The target is a DNA polymerase ligase N-terminal domain-containing protein from Dactylosporangium, possibly just one domain of it. The binder is a nanobody, numbered sequentially along its chain.

Target sequence: MDDQGRATFVLHEHAKPRHHFDLRLEEDGVLRSWAVPRGLPDDPRHNRLAVAVPDHDLEHLTYTDADKSIADIGWWQEVDRNDKRIVFTLHGRGAPRTYALIRTDSDWLLHLMKA

Starting design: QVQLVESGGGLVQAGGSLRLSCAASGRTDNILFTGWFRQAPGKEREIVGAIRGSRGSAYYADSVRGRVTISRDYAQNTVYLQMNSLKPEDTAVYYCAAMSLDYVGNLGTVSGYGYWGQGTQVTVSS

Computed backbone of the complex, before any changes:
Amino acid sequence: MDDQGRATFVLHEHAKPRHHFDLRLEEDGVLRSWAVPRGLPDDPRHNRLAVAVPDHDLEHLTYTDADKSIADIGWWQEVDRNDKRIVFTLHGRGAPRTYALIRTDSDWLLHLMKA
Amino acid sequence: QVQLVESGGGLVQAGGSLRLSCAASGRTDNILFTGWFRQAPGKEREIVGAIRGSRGSAYYADSVRGRVTISRDYAQNTVYLQMNSLKPEDTAVYYCAAMSLDYVGNLGTVSGYGYWGQGTQVTVSS
Repeated sequence: MDDQGRATFVLHEHAKPRHHFDLRLEEDGVLRSWAVPRGLPDDPRHNRLAVAVPDHDLEHLTYTDADKSIADIGWWQEVDRNDKRIVFTLHGRGAPRTYALIRTDSDWLLHLMKA
Repeated sequence: QVQLVESGGGLVQAGGSLRLSCAASGRTDNILFTGWFRQAPGKEREIVGAIRGSRGSAYYADSVRGRVTISRDYAQNTVYLQMNSLKPEDTAVYYCAAMSLDYVGNLGTVSGYGYWGQGTQVTVSS
């Protein structure tokens, strides 16, 4: 079966335990997830911390409640990948933006690529 | 932005089968889910099931689980609802609905979907 569907992403915004964001990328039947306490970077000069967290089931994509909302949602596309980085474009509600998730010793960095 | 048109409704005897179609047009590449809902006379509109826009996986309400199948033709932007072992209580107007990027809510609720078709009548005689 030719599934021509695109992979989804969601940026969840949480009020608890502290205000933060979770970036979730659909891959291999799950939502690969990173906590991004300060959200996605707006500036290529300033990276943001990303902390890998457990995968979520796909049903979580649109989940909301009193403490969790959807800051952005749409499709993602892998641009490049190796064992230390994932470069990807998010096609959300605004203009597409390309990011890199870069593995460090204990966590990841989230970097906005120049246009 | 998204237009939906249902078809395939009609009269069928109990125990029979029917396949409904939902043809989508407009900004169909923004659709996250296509849902099927139904409204029996005097009842509230309720979910039957939904299918992901990017994959073939589907959700089904408990009341119809095992009797319905939702599938998708990506080339024709059409979602199908195959209903088997139909019962008189399945008599309802069936609606196709779309959850799009611009309005996202909970999967199983009417309020989660921003775009709706006009509905197609299914009547199951005993």

All three of the nanobody's binding loops meet the target. In CDR1, Leu32 rests on the target's Ile73 and Trp75, and Phe33 on its Thr62. In CDR2, Ser54 hydrogen-bonds to the backbone of the target's Arg6, and Arg55 forms a salt bridge with Glu26. CDR3 lays Met99, Leu101 and Val104 across the target's Thr62, Ile70 and Ile73.

Every structure here is predicted, and every change in binding is computed from those structures rather than measured. Each design is compared with the current lead, initially the starting design.

## Design 1: L32F

Is L32F an improvement over the current lead?

Prediction: No, it's a big step backward. The binder's Leu32 sits against the target's Ile73 and Trp75, but with phenylalanine the nanobody can no longer be placed reliably. The ring is also hydrophobic, so size or shape may be the problem.

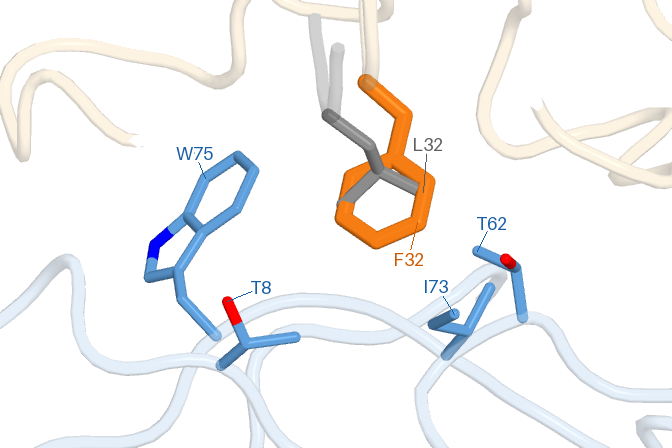
L32F near the target's Ile73 and Trp75, with the old side chain gray, the new one orange and target residues blue. Dashes in these pictures mark polar contacts in a single prediction; the discussion ignores those that don't recur across predictions.

## Design 2: N106Y

Might N106Y be expected to bind the target more poorly?

Prediction: Yes, much poorer binding is expected. Asn106 in CDR3 only grazes the target's Thr62, Tyr63 and Thr64, yet tyrosine leaves the binding mode uncertain. This edge may lack room for a ring.

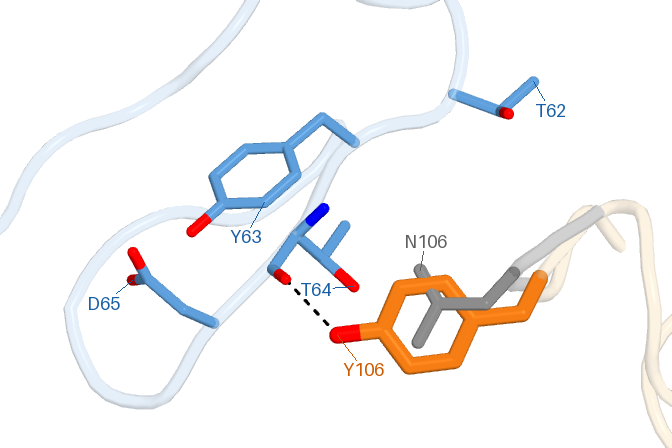
N106Y beside the target's Thr62, Tyr63 and Thr64.

## Design 3: L32R and L101E

How would L32R and L101E change the interaction?

Prediction: They would weaken it greatly. Both leucines lean on the target's Ile73, and no clear complex emerges without them. Burying charges against a hydrophobic patch is probably costly, though either replacement could be responsible.

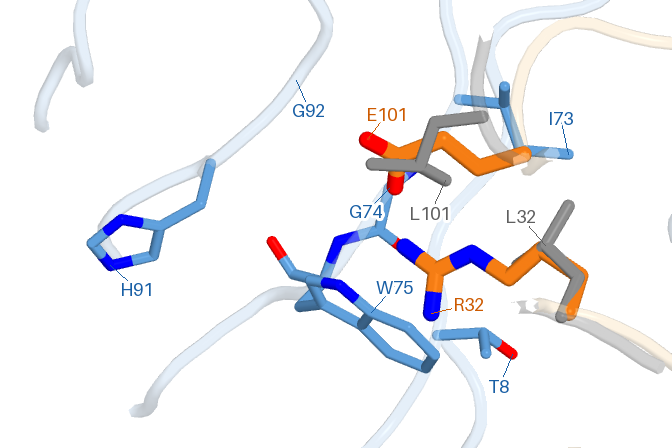
L32R and L101E laid onto the lead's pose, near the target's Ile73 and Trp75.

## Design 4: R55D

Does R55D impair binding?

Prediction: Yes, severely. The binder's Arg55 pairs with the target's Glu26, whereas the aspartate variant has no dependable pose. Reversing the charge likely turns attraction into repulsion.

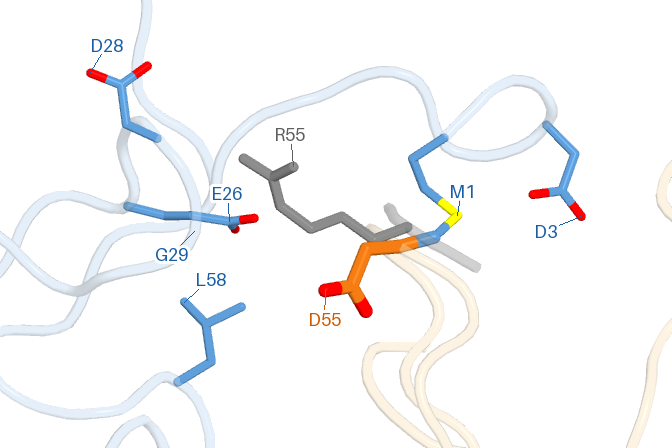
R55D with the target's Asp3, Glu26 and Asp28.

## Design 5: L107M

Does L107M improve on the current lead?

Prediction: No, it's a step backward. Leu107 in CDR3 just brushes the target's Thr62, and with the more flexible methionine the fit becomes uncertain. So light a contact doesn't explain the loss.

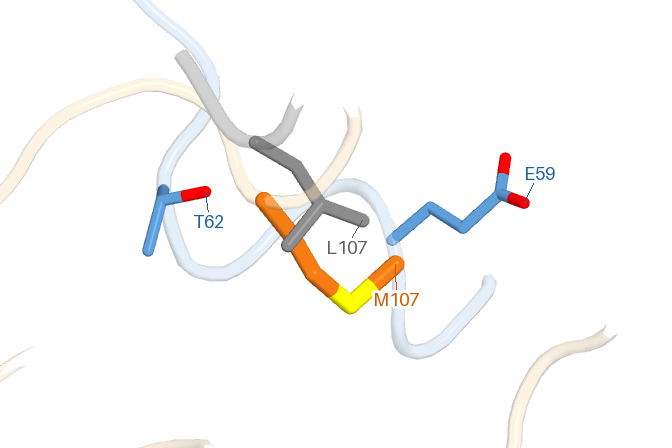
L107M near the target's Glu59 and Thr62.

## Design 6: G105K

Might G105K bind more poorly?

Prediction: Yes, poorer binding is expected. The binder's Gly105 lies at the fringe of the target's Thr62, and lysine leaves the complex unresolved. Glycine allows backbone angles that other residues resist, and CDR3 may need them here.

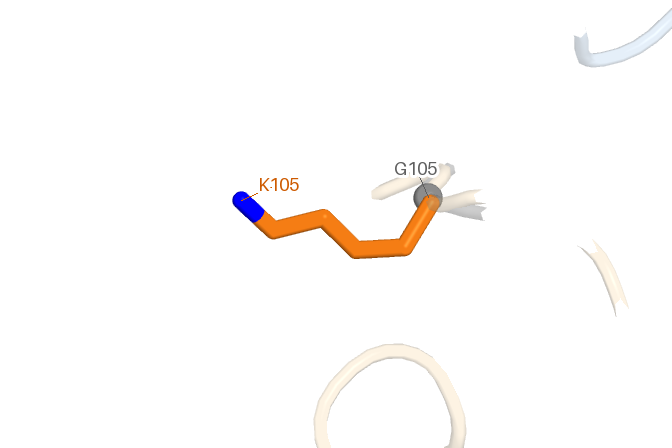
G105K, with no target residue close enough to be drawn.

## Design 7: L32P

What would L32P do to the interaction?

Prediction: It would weaken it sharply. Proline gives up leucine's reach toward the target's Ile73 and Trp75 and constrains the backbone, and no convincing pose remains. Together with L32F, this suggests that leucine's particular shape matters.

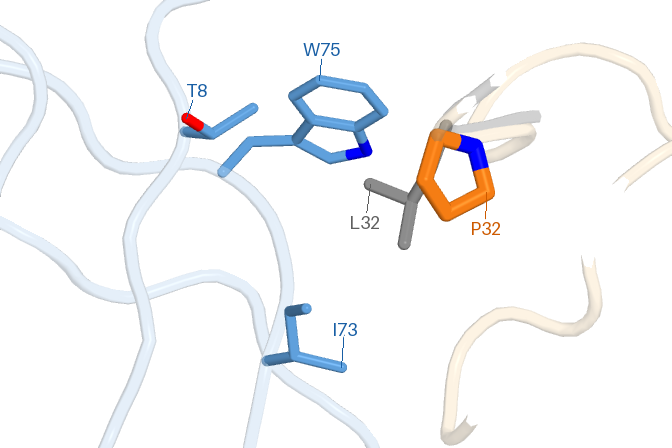
L32P laid onto the lead's pose, near the target's Ile73 and Trp75.

## Design 8: I31T, N106D and V110P

Do I31T, N106D and V110P impair binding?

Prediction: Yes, badly. The binder's Ile31 skims the target's Trp75, Asn106 skims Thr62 through Thr64, and Val110 makes no lasting contact. The variant cannot be placed with confidence, and these faint contacts point to no single cause.

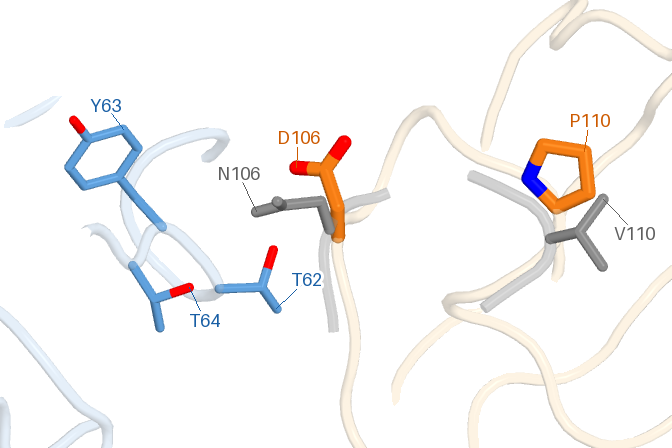
N106D and V110P, with the target's Thr62, Tyr63 and Thr64.

## Design 9: R52K

Is R52K an improvement over the current lead?

Prediction: No, it's on par. Arg52 in CDR2 hardly reaches the target's Leu58 and Leu61, while lysine forms a salt bridge with Glu26. The binder's Leu101 also gains contact with Trp75 as Ser54 loses it. The new bridge brings no clear net gain, and the lead keeps arginine.

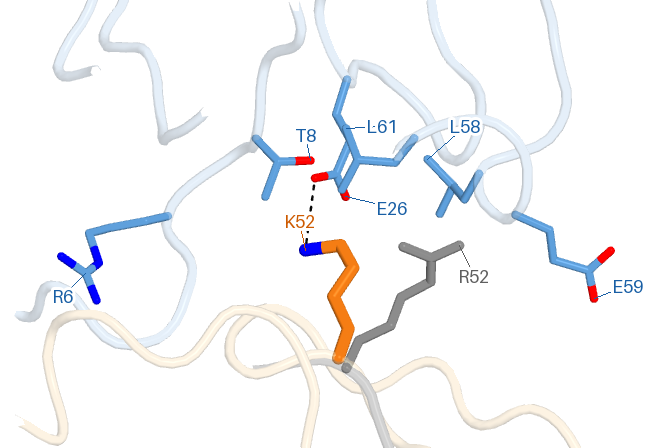
R52K with the target's Glu26, Leu58 and Leu61.

## Design 10: D29N, F33W and L101P

Might D29N, F33W and L101P together bind more poorly?

Prediction: Yes, far poorer binding is expected. The binder's Asp29 makes a backbone hydrogen bond to the target's Arg6, Phe33 rests on Thr62, and Leu101 touches Ile73 and makes a backbone hydrogen bond to Arg93. With all three replaced, the pose is in doubt. A bulkier ring or a stiffer CDR3 could be the reason.

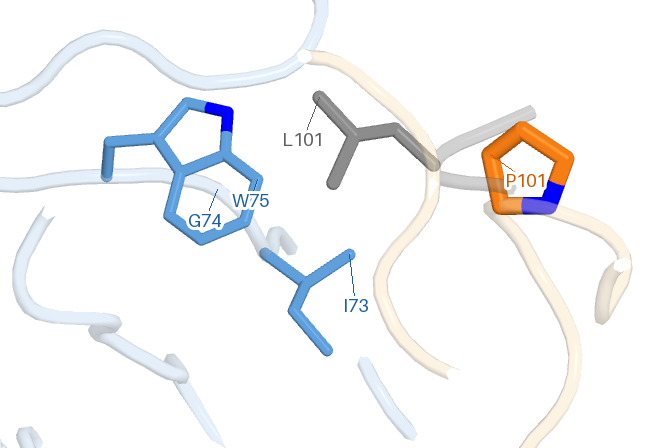
L101P laid onto the lead's pose, near the target's Ile73 and Trp75.

## Design 11: V104L

How would V104L change the interaction?

Prediction: It would weaken it greatly. The binder's Val104 nestles among the target's Thr62, Ile70 and Ile73. Leucine is only one carbon larger, yet yields no trustworthy complex, suggesting a snug site that suits a short, branched side chain.

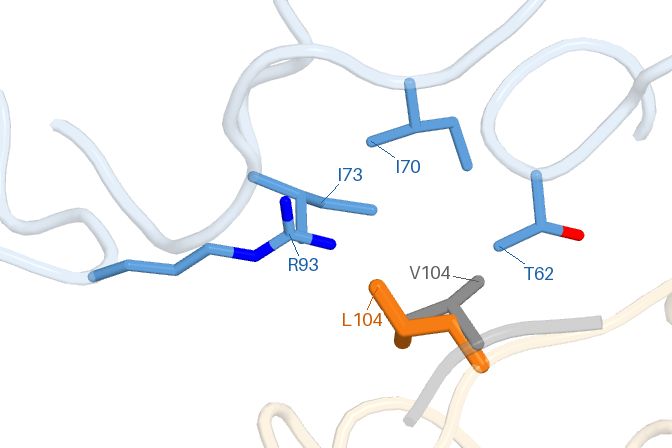
V104L among the target's Thr62, Ile70 and Ile73.

## Design 12: L32M, R52P and G53Y

Do L32M, R52P and G53Y impair binding?

Prediction: Yes, binding is impaired. Of these binder residues, only Leu32 is firmly engaged, on the target's Ile73 and Trp75. The variant's placement is uncertain, perhaps because leucine is lost, or because adding proline and removing glycine reshapes CDR2.

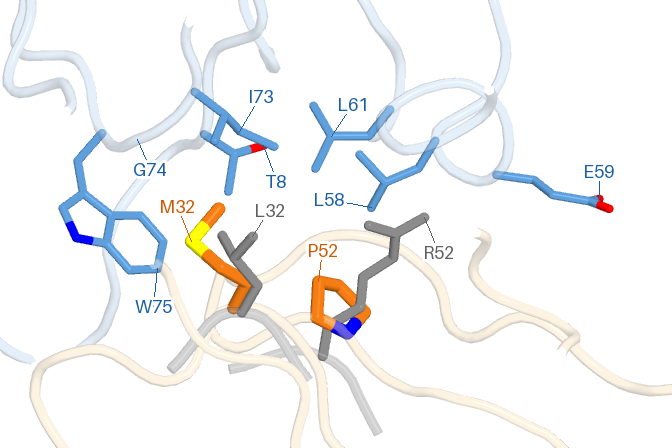
L32M and R52P with the target's Leu58, Leu61, Ile73 and Trp75.

## Design 13: R55K, S57D and G108R

Do R55K, S57D and G108R improve on the current lead?

Prediction: Yes, they are an improvement. Lys55 keeps the salt bridge to the target's Glu26 and now touches Gly5. The other two positions had no consistent contact: Asp57 now grazes the target's Leu58, and Arg108 forms a salt bridge with Glu59, against which the binder's Leu107 also settles.

The added charge pair is a plausible reason, but the replacements are not tested separately. All three enter the new lead.

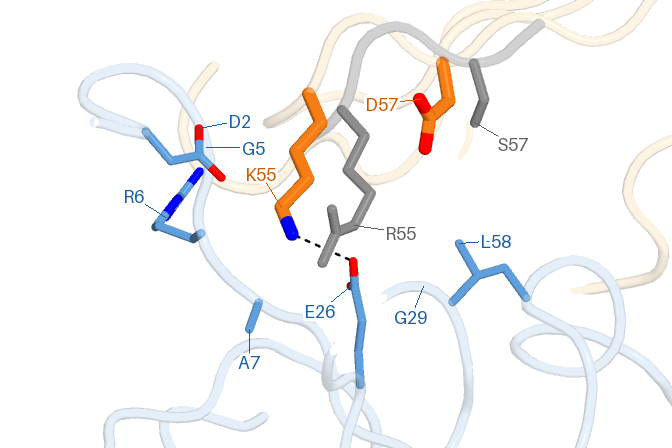
R55K and S57D with the target's Gly5, Glu26 and Leu58.

## Design 14: M99Q

Might M99Q be expected to bind more poorly?

Prediction: No; it should bind better. Met99 in CDR3 simply rests against the target's Thr62. Glutamine, similar in length, keeps that contact and adds a hydrogen bond. Threonine offers both a methyl and a hydroxyl, so an amide probably makes fuller use of it. Gln99 is carried forward.

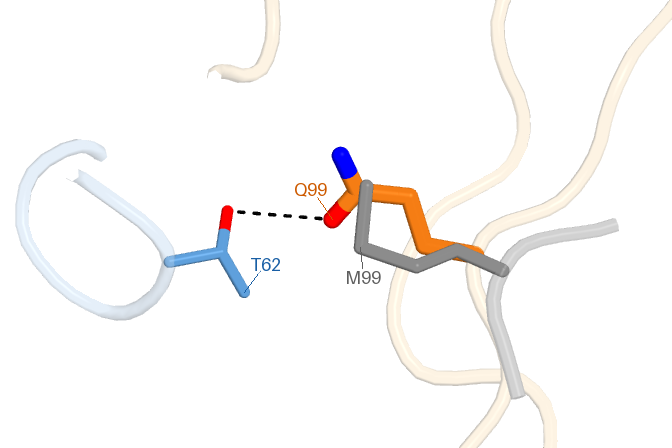
M99Q beside the target's Thr62.

## Design 15: F33P

What would F33P do to the interaction?

Prediction: It would weaken it drastically. In the current lead, the binder's Phe33 covers the target's Leu61 and Thr62. Proline leaves no well-defined complex, likely because it removes the aromatic ring and restricts the backbone.

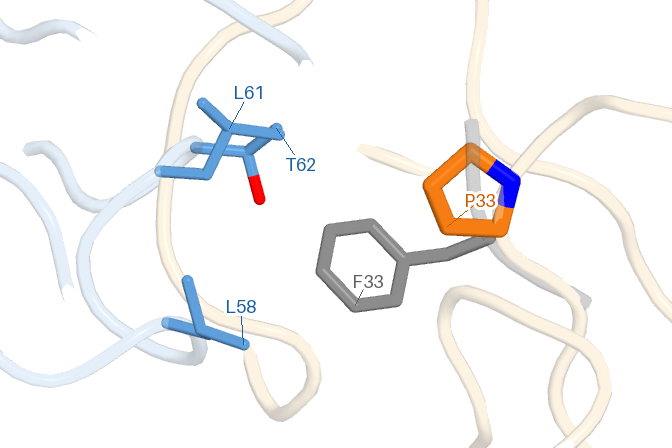
F33P laid onto the lead's pose, near the target's Leu61 and Thr62.

## Design 16: Y59H

Does Y59H impair binding?

Prediction: No; binding is left intact. The binder's Tyr59 lies against the target's Glu59, and histidine does the same. Either ring seems adequate, and the lead keeps tyrosine.

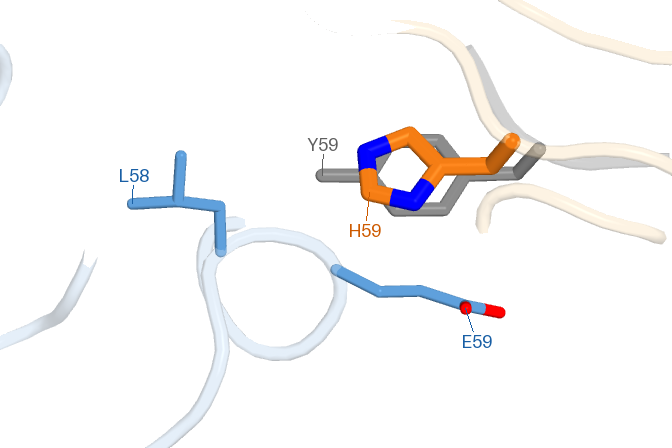
Y59H near the target's Leu58 and Glu59.

## Design 17: N30G, Q99E and R108T

Are N30G, Q99E and R108T an improvement over the current lead?

Prediction: No, they are a major step backward. The binder's Asn30 only brushes the target's Trp75, but Gln99 hydrogen-bonds to Thr62 and Arg108 pairs with Glu59. The variant has no reliable pose. Losing a positive charge and adding a negative one probably suits this acidic surface poorly, though the effects cannot be separated.

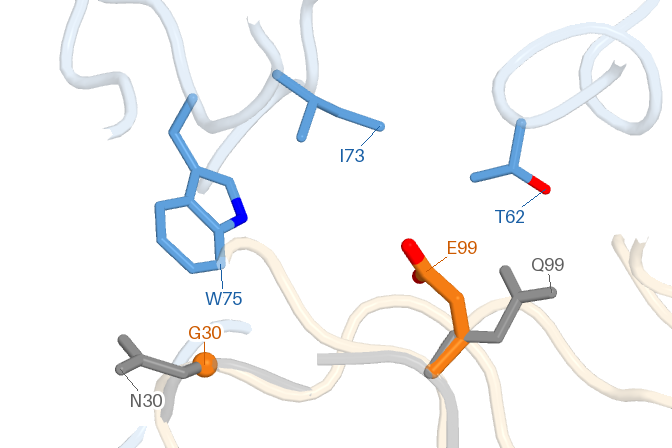
Q99E and N30G laid onto the lead's pose, with the target's Thr62 and Trp75.

## Design 18: F33Y and R52L

Might F33Y and R52L bind more poorly?

Prediction: No; they should bind better. Tyr33 retains phenylalanine's contacts with the target's Leu61 and Thr62 and also reaches Asp2. Arg52, which in the current lead pairs with the target's Glu26 and touches Leu58, gives way to a leucine lying against Leu58 and Glu59.

The nanobody also shifts. Its Thr28 and Ile31 gain backbone hydrogen bonds to the target's Gln4 and Arg6, and Ile31 meets Asp3. Meanwhile, Leu32 leaves Trp75, Lys55 loses its bridge to Glu26, and Tyr59 leaves the target's Glu59. The closer hold on the target's N-terminus may outweigh these losses. Both replacements are kept, with neither credited alone.

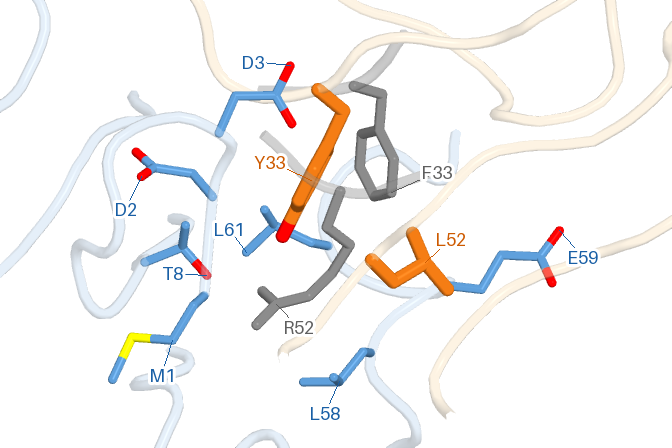
F33Y and R52L with the target's Asp2, Leu58, Glu59 and Leu61.

## What the target wants

Design 18 is the best overall, with a confidently modelled interface and far better predicted binding than the start. It carries F33Y, R52L, R55K, S57D, M99Q and G108R.

Final design: QVQLVESGGGLVQAGGSLRLSCAASGRTDNILYTGWFRQAPGKEREIVGAILGSKGDAYYADSVRGRVTISRDYAQNTVYLQMNSLKPEDTAVYYCAAQSLDYVGNLRTVSGYGYWGQGTQVTVSS

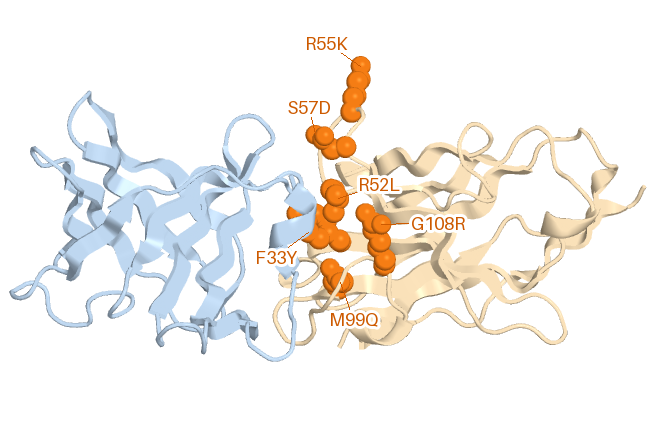
The final complex, with the target pale blue, the binder pale orange and side chains that differ from the start as orange spheres.

The predictions favor closely fitted hydrophobic side chains around the target's Ile73: leucine at binder positions 32 and 101, and valine at 104. Around the target's Thr62, they favor an aromatic ring at 33 and a hydrogen-bonding amide at 99, with Gly105 and Asn106 retained.

Near the target's Leu58 and Glu59, the favored combination has leucine at 52 and 107 and a positive charge at 108. The target's N-terminal loop is held by CDR1 hydrogen bonds and by the framework, where Arg72 pairs with Asp3 and Tyr74 lies alongside. Salt bridges to Glu26 appear dispensable in this final pose.

The predictions argue against extra bulk at 32, 104 or 106, proline at 32 or 33, lysine at 105 and a negative charge at 55. Even lightly touching CDR3 positions, such as 107, call for caution.